The target is the bacterial DNA topoisomerase type IA zinc finger domain-containing protein.

Target sequence: MTETCDKCGGPMKVKRGRFGKFLACANYPQCKSVKPLTTGVACPEPGCTGQLTSRRTKRGKAFYSCSRYPDCKYAIWNKPVKQKCDGCGAPFLVEKYTKAKGAHLACPKCKWEPPKAGEAKP

Starting nanobody, numbered sequentially along its chain: QVQLQESGGGLVQPGGSLRLSCAASGSTSHILIMGWYRQVPGKERELVATIFALGSLEFADSARGRFTISRGNAKNTVYLQMNNLKPEDTAVYYCWSLELGYEPEETWGQGTQVTVSS

The two are predicted to dock like this:
Amino acid sequence: MTETCDKCGGPMKVKRGRFGKFLACANYPQCKSVKPLTTGVACPEPGCTGQLTSRRTKRGKAFYSCSRYPDCKYAIWNKPVKQKCDGCGAPFLVEKYTKAKGAHLACPKCKWEPPKAGEAKP
Amino acid sequence: QVQLQESGGGLVQPGGSLRLSCAASGSTSHILIMGWYRQVPGKERELVATIFALGSLEFADSARGRFTISRGNAKNTVYLQMNNLKPEDTAVYYCWSLELGYEPEETWGQGTQVTVSS
Repeated sequence: MTETCDKCGGPMKVKRGRFGKFLACANYPQCKSVKPLTTGVACPEPGCTGQLTSRRTKRGKAFYSCSRYPDCKYAIWNKPVKQKCDGCGAPFLVEKYTKAKGAHLACPKCKWEPPKAGEAKP
Repeated sequence: QVQLQESGGGLVQPGGSLRLSCAASGSTSHILIMGWYRQVPGKERELVATIFALGSLEFADSARGRFTISRGNAKNTVYLQMNNLKPEDTAVYYCWSLELGYEPEETWGQGTQVTVSS
């Protein structure tokens, strides 16, 4: 975790709250700064300035939704990774797991998957 | 508050088809995701298919290729079309929604039984 508090400069820690996980300053209660648990991935909706944030349902299932909710309702199940899709140009890929492939990346739009190491060049 | 009402379950032979319907009412403007879970007795509910507010679809591996999910003209009704049904699809099917107001909230329907048996 490399996040630092923008109010006091201290480290941020992952905490659980009513709305799922979030970042809180480790200097709590002296510094009560909090941030949503962001992914660093821009929301793909045209004209949207938000980022995808990590959230959980009350049962603990992770999902990723635009920080500009309710003005932007973009959301996905899989964790976004900041890597462009070479198949359709989408700005990010998502993490997936299957028995056949294990952990891998795939485009959420066109289903393109990056080649394994050593197979092809970007 | 969101309320969900399912319909369309029943008994069908292997290879057959069923269409489930789920009508949402109440504070539906907060719905981010709608979809279907199913539960076999003694097991946890498992996700079958979802449709997001902006229209993208996701399916469990067991449903991919056989089931489709769609939204009705009113946008508050969701359909699960189930084709080429197998005995292992026998379960109670629950409509489910995720509302993202000030915190994530889940709403469940009461469930509809689907039985696939010769």

All structures here were computer models of the target with its binder, and all outcomes were predicted from them rather than measured.

The first step swapped the binder's L to N at position 98 and G to R at position 101, both in CDR3. Predicted binding was greatly reduced. L98 had rested against the target's T57 and F63, while G101 had no stable partner. The variant could not be placed reliably, perhaps because polar asparagine replaced a hydrophobic contact. The starting nanobody remained the best design so far.

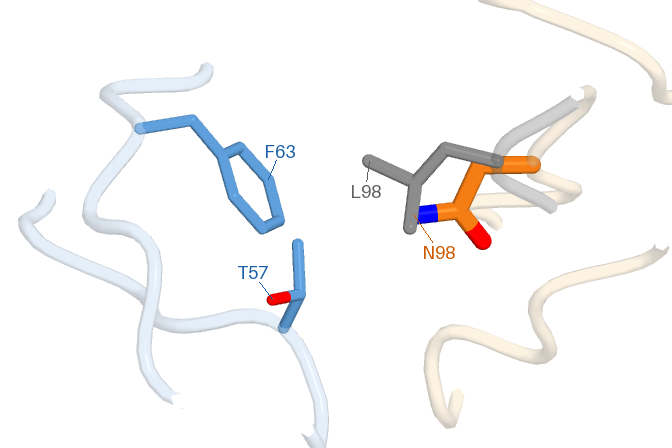
L to N at position 98 on the earlier pose, with the old side chain gray, the new one orange and target T57 and F63 blue. These views use one predicted model apiece and draw its polar contacts as dashes; the text counts only contacts that most of the models share.

Swapping I to L at position 33 in CDR1 and Y to F at position 102 in CDR3 lowered predicted affinity. Leucine met the target's W77 as isoleucine had, and position 102 gained only a faint touch on target R55. These contacts did not explain the decline.

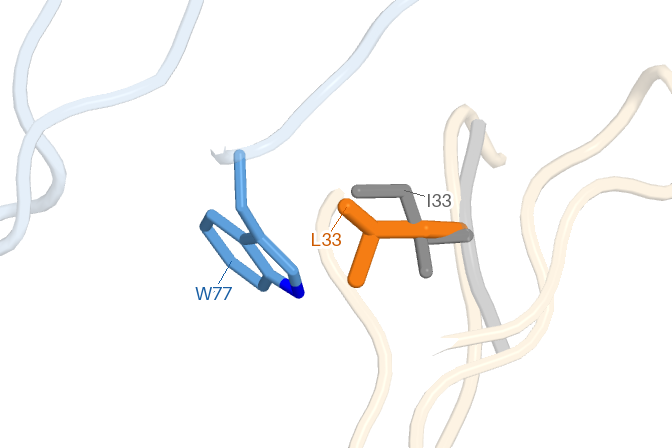
I to L at position 33, beside target W77.

Two CDR2 swaps, L to V at position 54 and E to D at position 58, were predicted to strengthen binding. Valine kept the target's E45 and Y74 but released K73, and aspartate stayed against target W77. Elsewhere, binder H30 settled against target Y69, and framework L47 against W77. The shorter side chains may have allowed a closer fit. Both were carried forward.

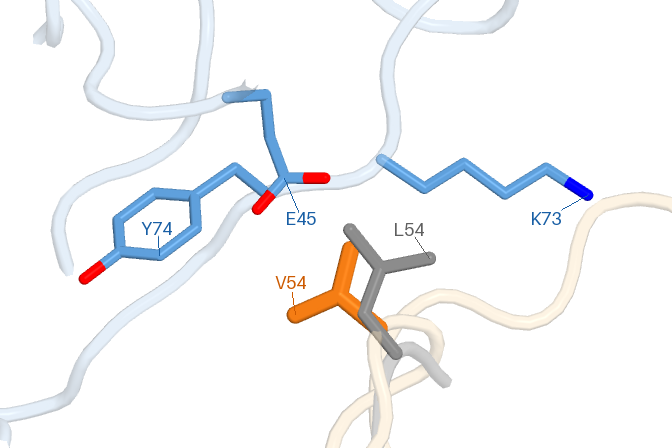
L to V at position 54, with target E45, K73 and Y74.

Next came H to D at position 30, V to R at position 54, S to T at position 56 and L to T at position 57. The result was far inferior by the score. In CDR1, D30 kept a backbone hydrogen bond to the target's Y69 but lost histidine's packing against Y69 and P70. R54 formed a salt bridge with target E45 and met K73, but left Y74, while neither threonine made lasting contact. The lost packing may have outweighed the new charge pair.

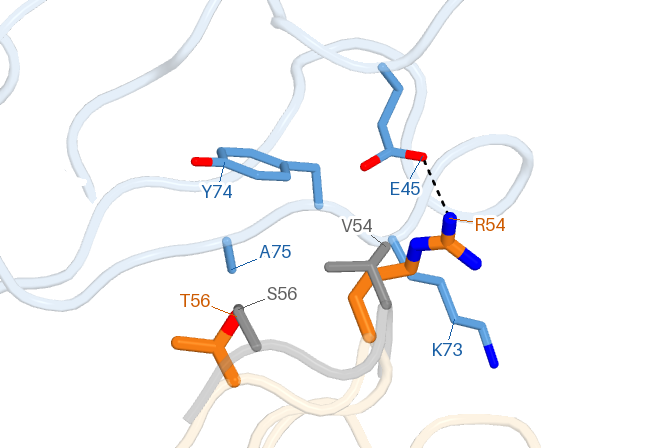
V to R at position 54 and S to T at position 56, with target E45, K73, Y74 and A75.

Another step combined H to S at position 30, A to S at position 53, V to S at position 54 and D to E at position 58. Predicted affinity was much lower, and no dependable complex emerged. Small, polar serines probably could not replace the packing against the target's Y69, P70, K73 and Y74.

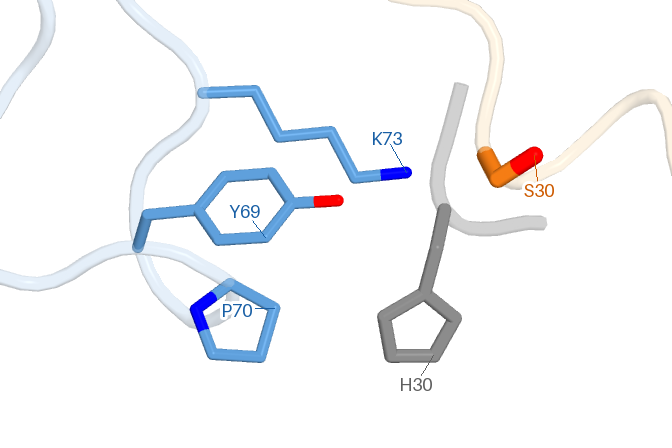
H to S at position 30, with target Y69, P70 and K73.

The swaps I to L at position 33, V to L at position 54, E to Q at position 99 and E to D at position 106 reduced predicted binding. Both leucines retained the existing contacts, and Q99 lost only a marginal one. In CDR3, E106 had lain against the target's T57 and hydrogen-bonded to the K58 backbone, whereas the shorter aspartate merely grazed them. Binder H30 also lost its packing with target Y69, so several causes were possible.

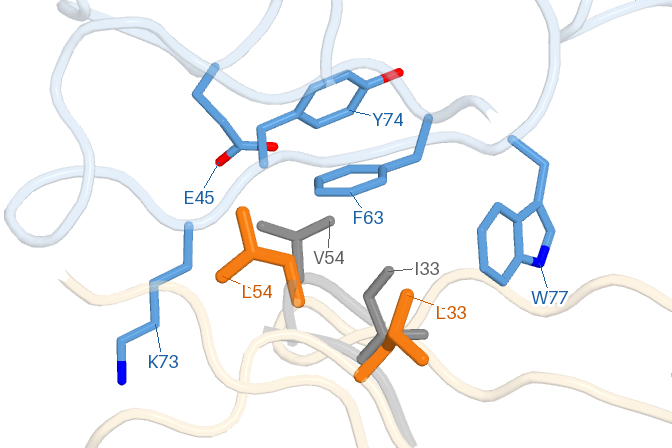
V to L at position 54 and I to L at position 33, with target E45, F63, K73, Y74 and W77.

Changing S to K at position 29, T to F at position 50, V to K at position 54 and P to D at position 104 was predicted to weaken binding sharply. T50 had hydrogen-bonded to the target's W77, which phenylalanine's side chain cannot do, and P104 had offered target F63 a nonpolar ring. With no reliable model of the variant, either loss was only a possible cause.

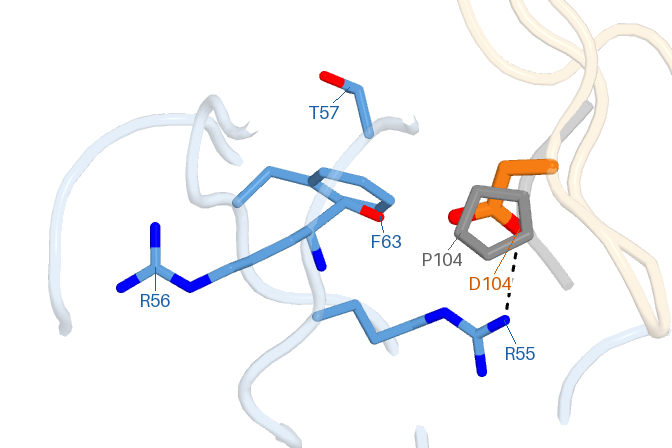
P to D at position 104, with target R55, R56, T57 and F63.

With T to Y at position 50, V to Y at position 54, E to S at position 99 and L to F at position 100, predicted affinity was far lower. The binder's placement became uncertain. T50, V54 and L100 had already fitted against the target's W77, Y74 and F63, respectively, so three new rings at once may have crowded the interface.

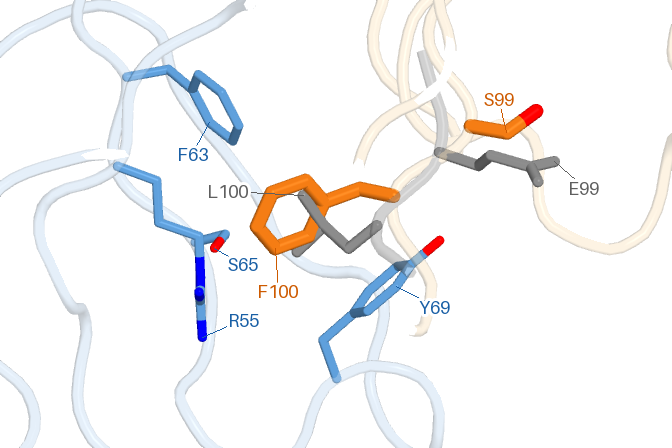
L to F at position 100 and E to S at position 99, with target R55, F63, S65 and Y69.

Pairing L to T at position 57 with E to D at position 106 left predicted binding essentially unchanged. Position 57 had no steady partner in either form. D106 only brushed the target's K58, but binder W96 gained contact with target T57, possibly compensating. Neither swap was kept.

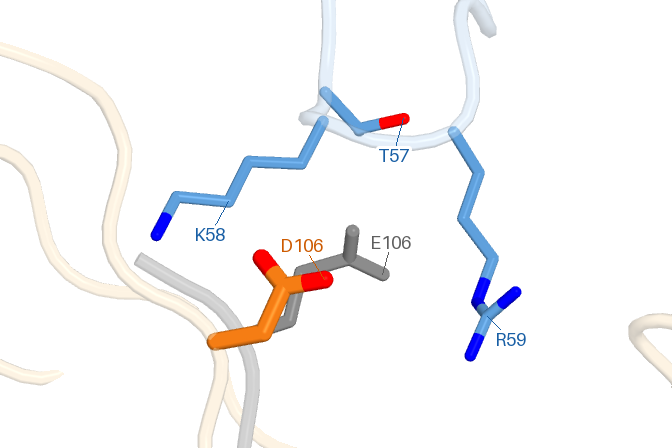
E to D at position 106, with target T57, K58 and R59.

The following step, D to S at position 58 with W to G at position 96, was far inferior by the score. Both original residues had pressed against the target's W77, and the variant found no convincing arrangement. Removing an entire tryptophan side chain plausibly left a cavity there.

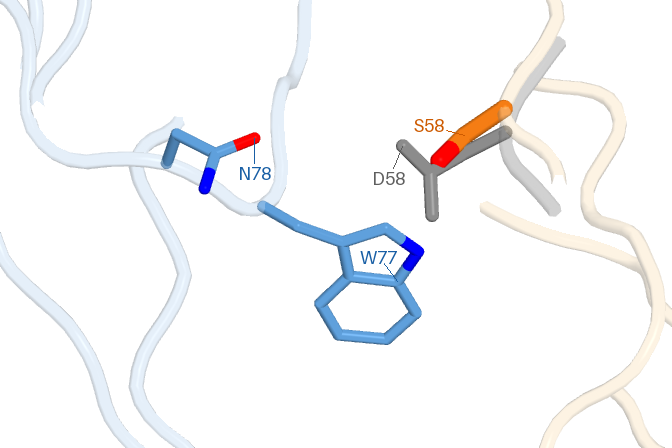
D to S at position 58, with target W77 and N78.

In CDR3, E to R at position 99 and E to D at position 105 improved predicted binding. Position 99 still only skimmed the target's Y69, and position 105 had no stable contact before or after. Binder E106 gained packing against target K58, suggesting an indirect effect through the loop's shape. Both swaps joined the best design so far.

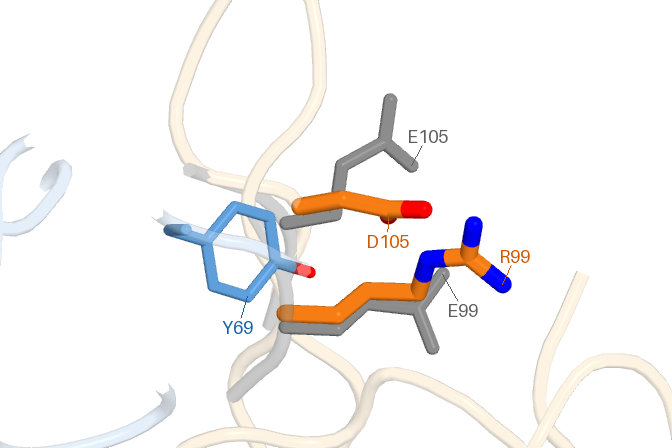
E to R at position 99 and E to D at position 105, with target Y69.

Swapping H to I at position 30 and L to I at position 100 greatly reduced predicted binding. I100 kept leucine's partners, but I30 lost the packing against the target's Y69 and P70. The binder shifted, gaining some contacts while losing others with target W77, F19 and K58. The histidine ring may have helped set its orientation.

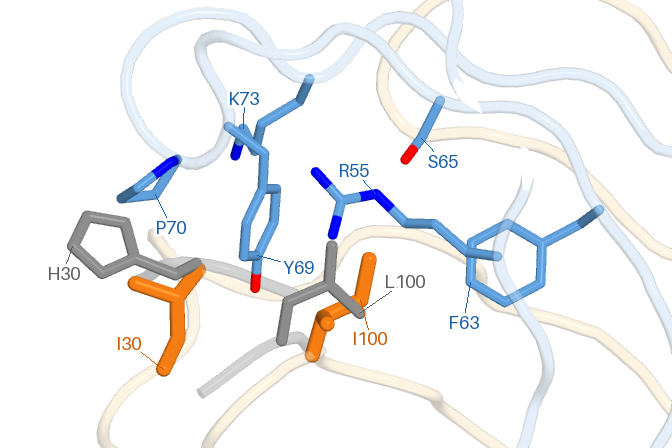
L to I at position 100 and H to I at position 30, with target R55, F63, S65, Y69, P70 and K73.

Returning V to L at position 54 and R to E at position 99 lowered predicted affinity. Valine had by then touched only the target's Y74, and leucine added E45 and K73. However, E99 lost the faint touch on target Y69, and binder H30 and E106 lost packing with target P70 and K58, respectively. These mixed changes offered no clear explanation.

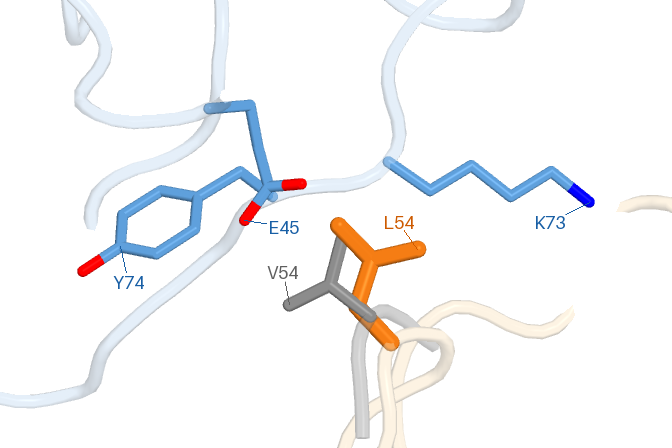
V to L at position 54, with target E45, K73 and Y74.

The swaps V to A at position 54 and D to E at position 58 were predicted to weaken binding greatly. Alanine still met the target's Y74 and glutamate still met its W77, so the contacts did not account for the drop.

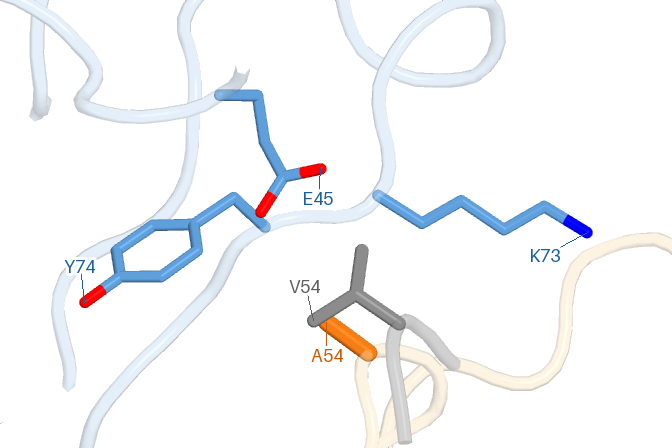
V to A at position 54, with target E45, K73 and Y74.

After H to L at position 30 and E to R at position 106, predicted affinity was much lower. No trustworthy complex resulted. Leucine removed the ring that had faced the target's Y69 and P70, and arginine put positive charge near target K58 and R59, where repulsion was plausible.

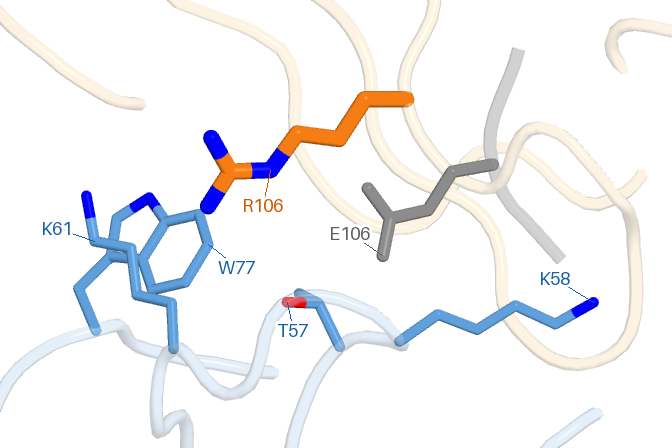
E to R at position 106, with target T57, K58, K61 and W77.

The next step joined T to I at position 28, A to Y at position 53, S to N at position 56 and L to F at position 100. It was superior by the score. I28 made no steady contact, and Y53 lay against the target's K73 as alanine had. N56 turned a light touch on target A75 into a hydrogen bond to its backbone. F100 retained target R55, F63 and Y69 and also reached F19, suggesting that a ring suited this aromatic patch. Its earlier appearance may thus have been undermined by the accompanying swaps. Framework Y37 gained a hydrogen bond to target R59, although binder H30 lost some contacts and framework R64 approached the like-charged target K96. All four swaps were carried forward.

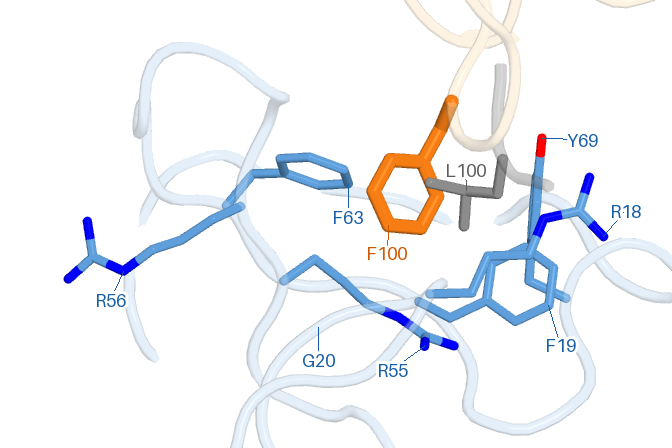
L to F at position 100, with target R18, F19, G20, R55, R56, F63 and Y69.

Changing G to A at position 101 and Y to W at position 102 sharply reduced predicted binding. Glycine's backbone had hydrogen-bonded to the target's R18, whereas alanine only grazed Y69. Tryptophan reached target V34, but binder L98 left target T57 and D105 lost a hydrogen bond to target K58. The loop may have needed glycine's flexibility.

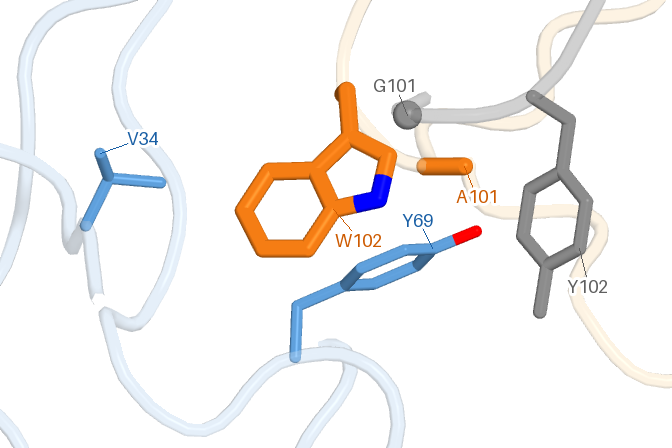
Y to W at position 102 and G to A at position 101, with the old binder laid onto the new pose beside target V34 and Y69.

Swapping F to V at position 52 and L to N at position 98 gave far lower predicted affinity. F52 had covered the target's A75, I76 and W77, and L98 had met its T57 and F63. The variant could not be positioned with confidence, probably because both patches lost hydrophobic cover.

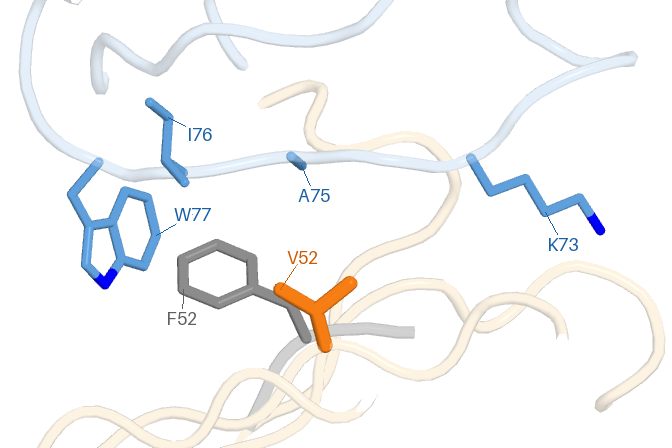
F to V at position 52 on the earlier pose, with target K73, A75, I76 and W77.

A step with Y to W at position 53 and E to W at position 106 was inferior by the score. W53 stayed against the target's K73. W106 hydrogen-bonded to target T57 and lay along R59 and K61, but R59 lost both its salt bridge to the glutamate and its hydrogen bond with binder Y37. Extra bulk apparently did not repay those polar losses.

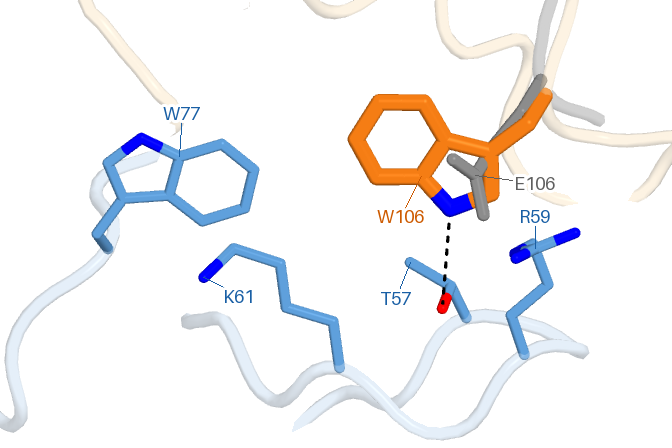
E to W at position 106, with target T57, R59, K61 and W77.

The best design overall carried I28, Y53, V54, N56, D58, R99, F100 and D105. Its predicted affinity was far higher than that of the starting nanobody, and its interface was modelled with confidence.

Final sequence: QVQLQESGGGLVQPGGSLRLSCAASGSISHILIMGWYRQVPGKERELVATIFYVGNLDFADSARGRFTISRGNAKNTVYLQMNNLKPEDTAVYYCWSLRFGYEPDETWGQGTQVTVSS

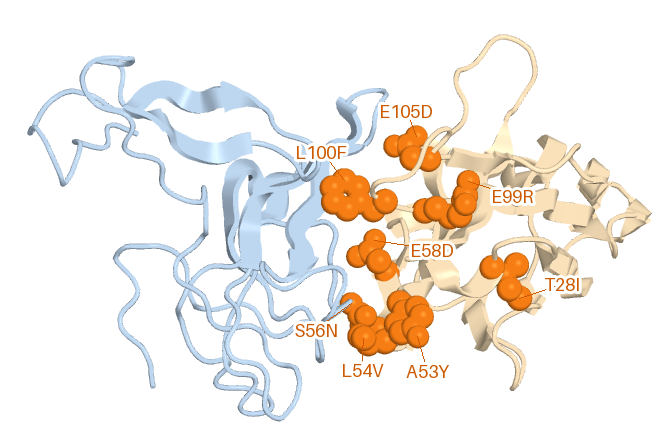
The whole final complex, with the target pale blue, the binder pale orange and side chains that differ from the start as orange spheres.

Because swaps always came in groups, each positional preference was an inference. The predictions favored hydrophobic and aromatic cover for the target's rings: binder I33, L47, F52 and W96 around W77, supported by a hydrogen-bonding T50 and a short D58, and binder L32, L98 and F100 over the patch containing F63 and Y69. They favored compact valine at position 54 against target Y74, asparagine at position 56 for the target's A75 backbone, histidine at position 30 and glycine at position 101. Acidic binder residues at positions 103, 105 and 106 suited the target's basic K58 and R59.

The predictions disfavored designs that shrank the hydrophobic core or made it polar, put a large ring at position 50, or replaced the acid at position 106 with a positive or bulky side chain. A new contact was no guarantee of better predicted binding when established ones were lost alongside it.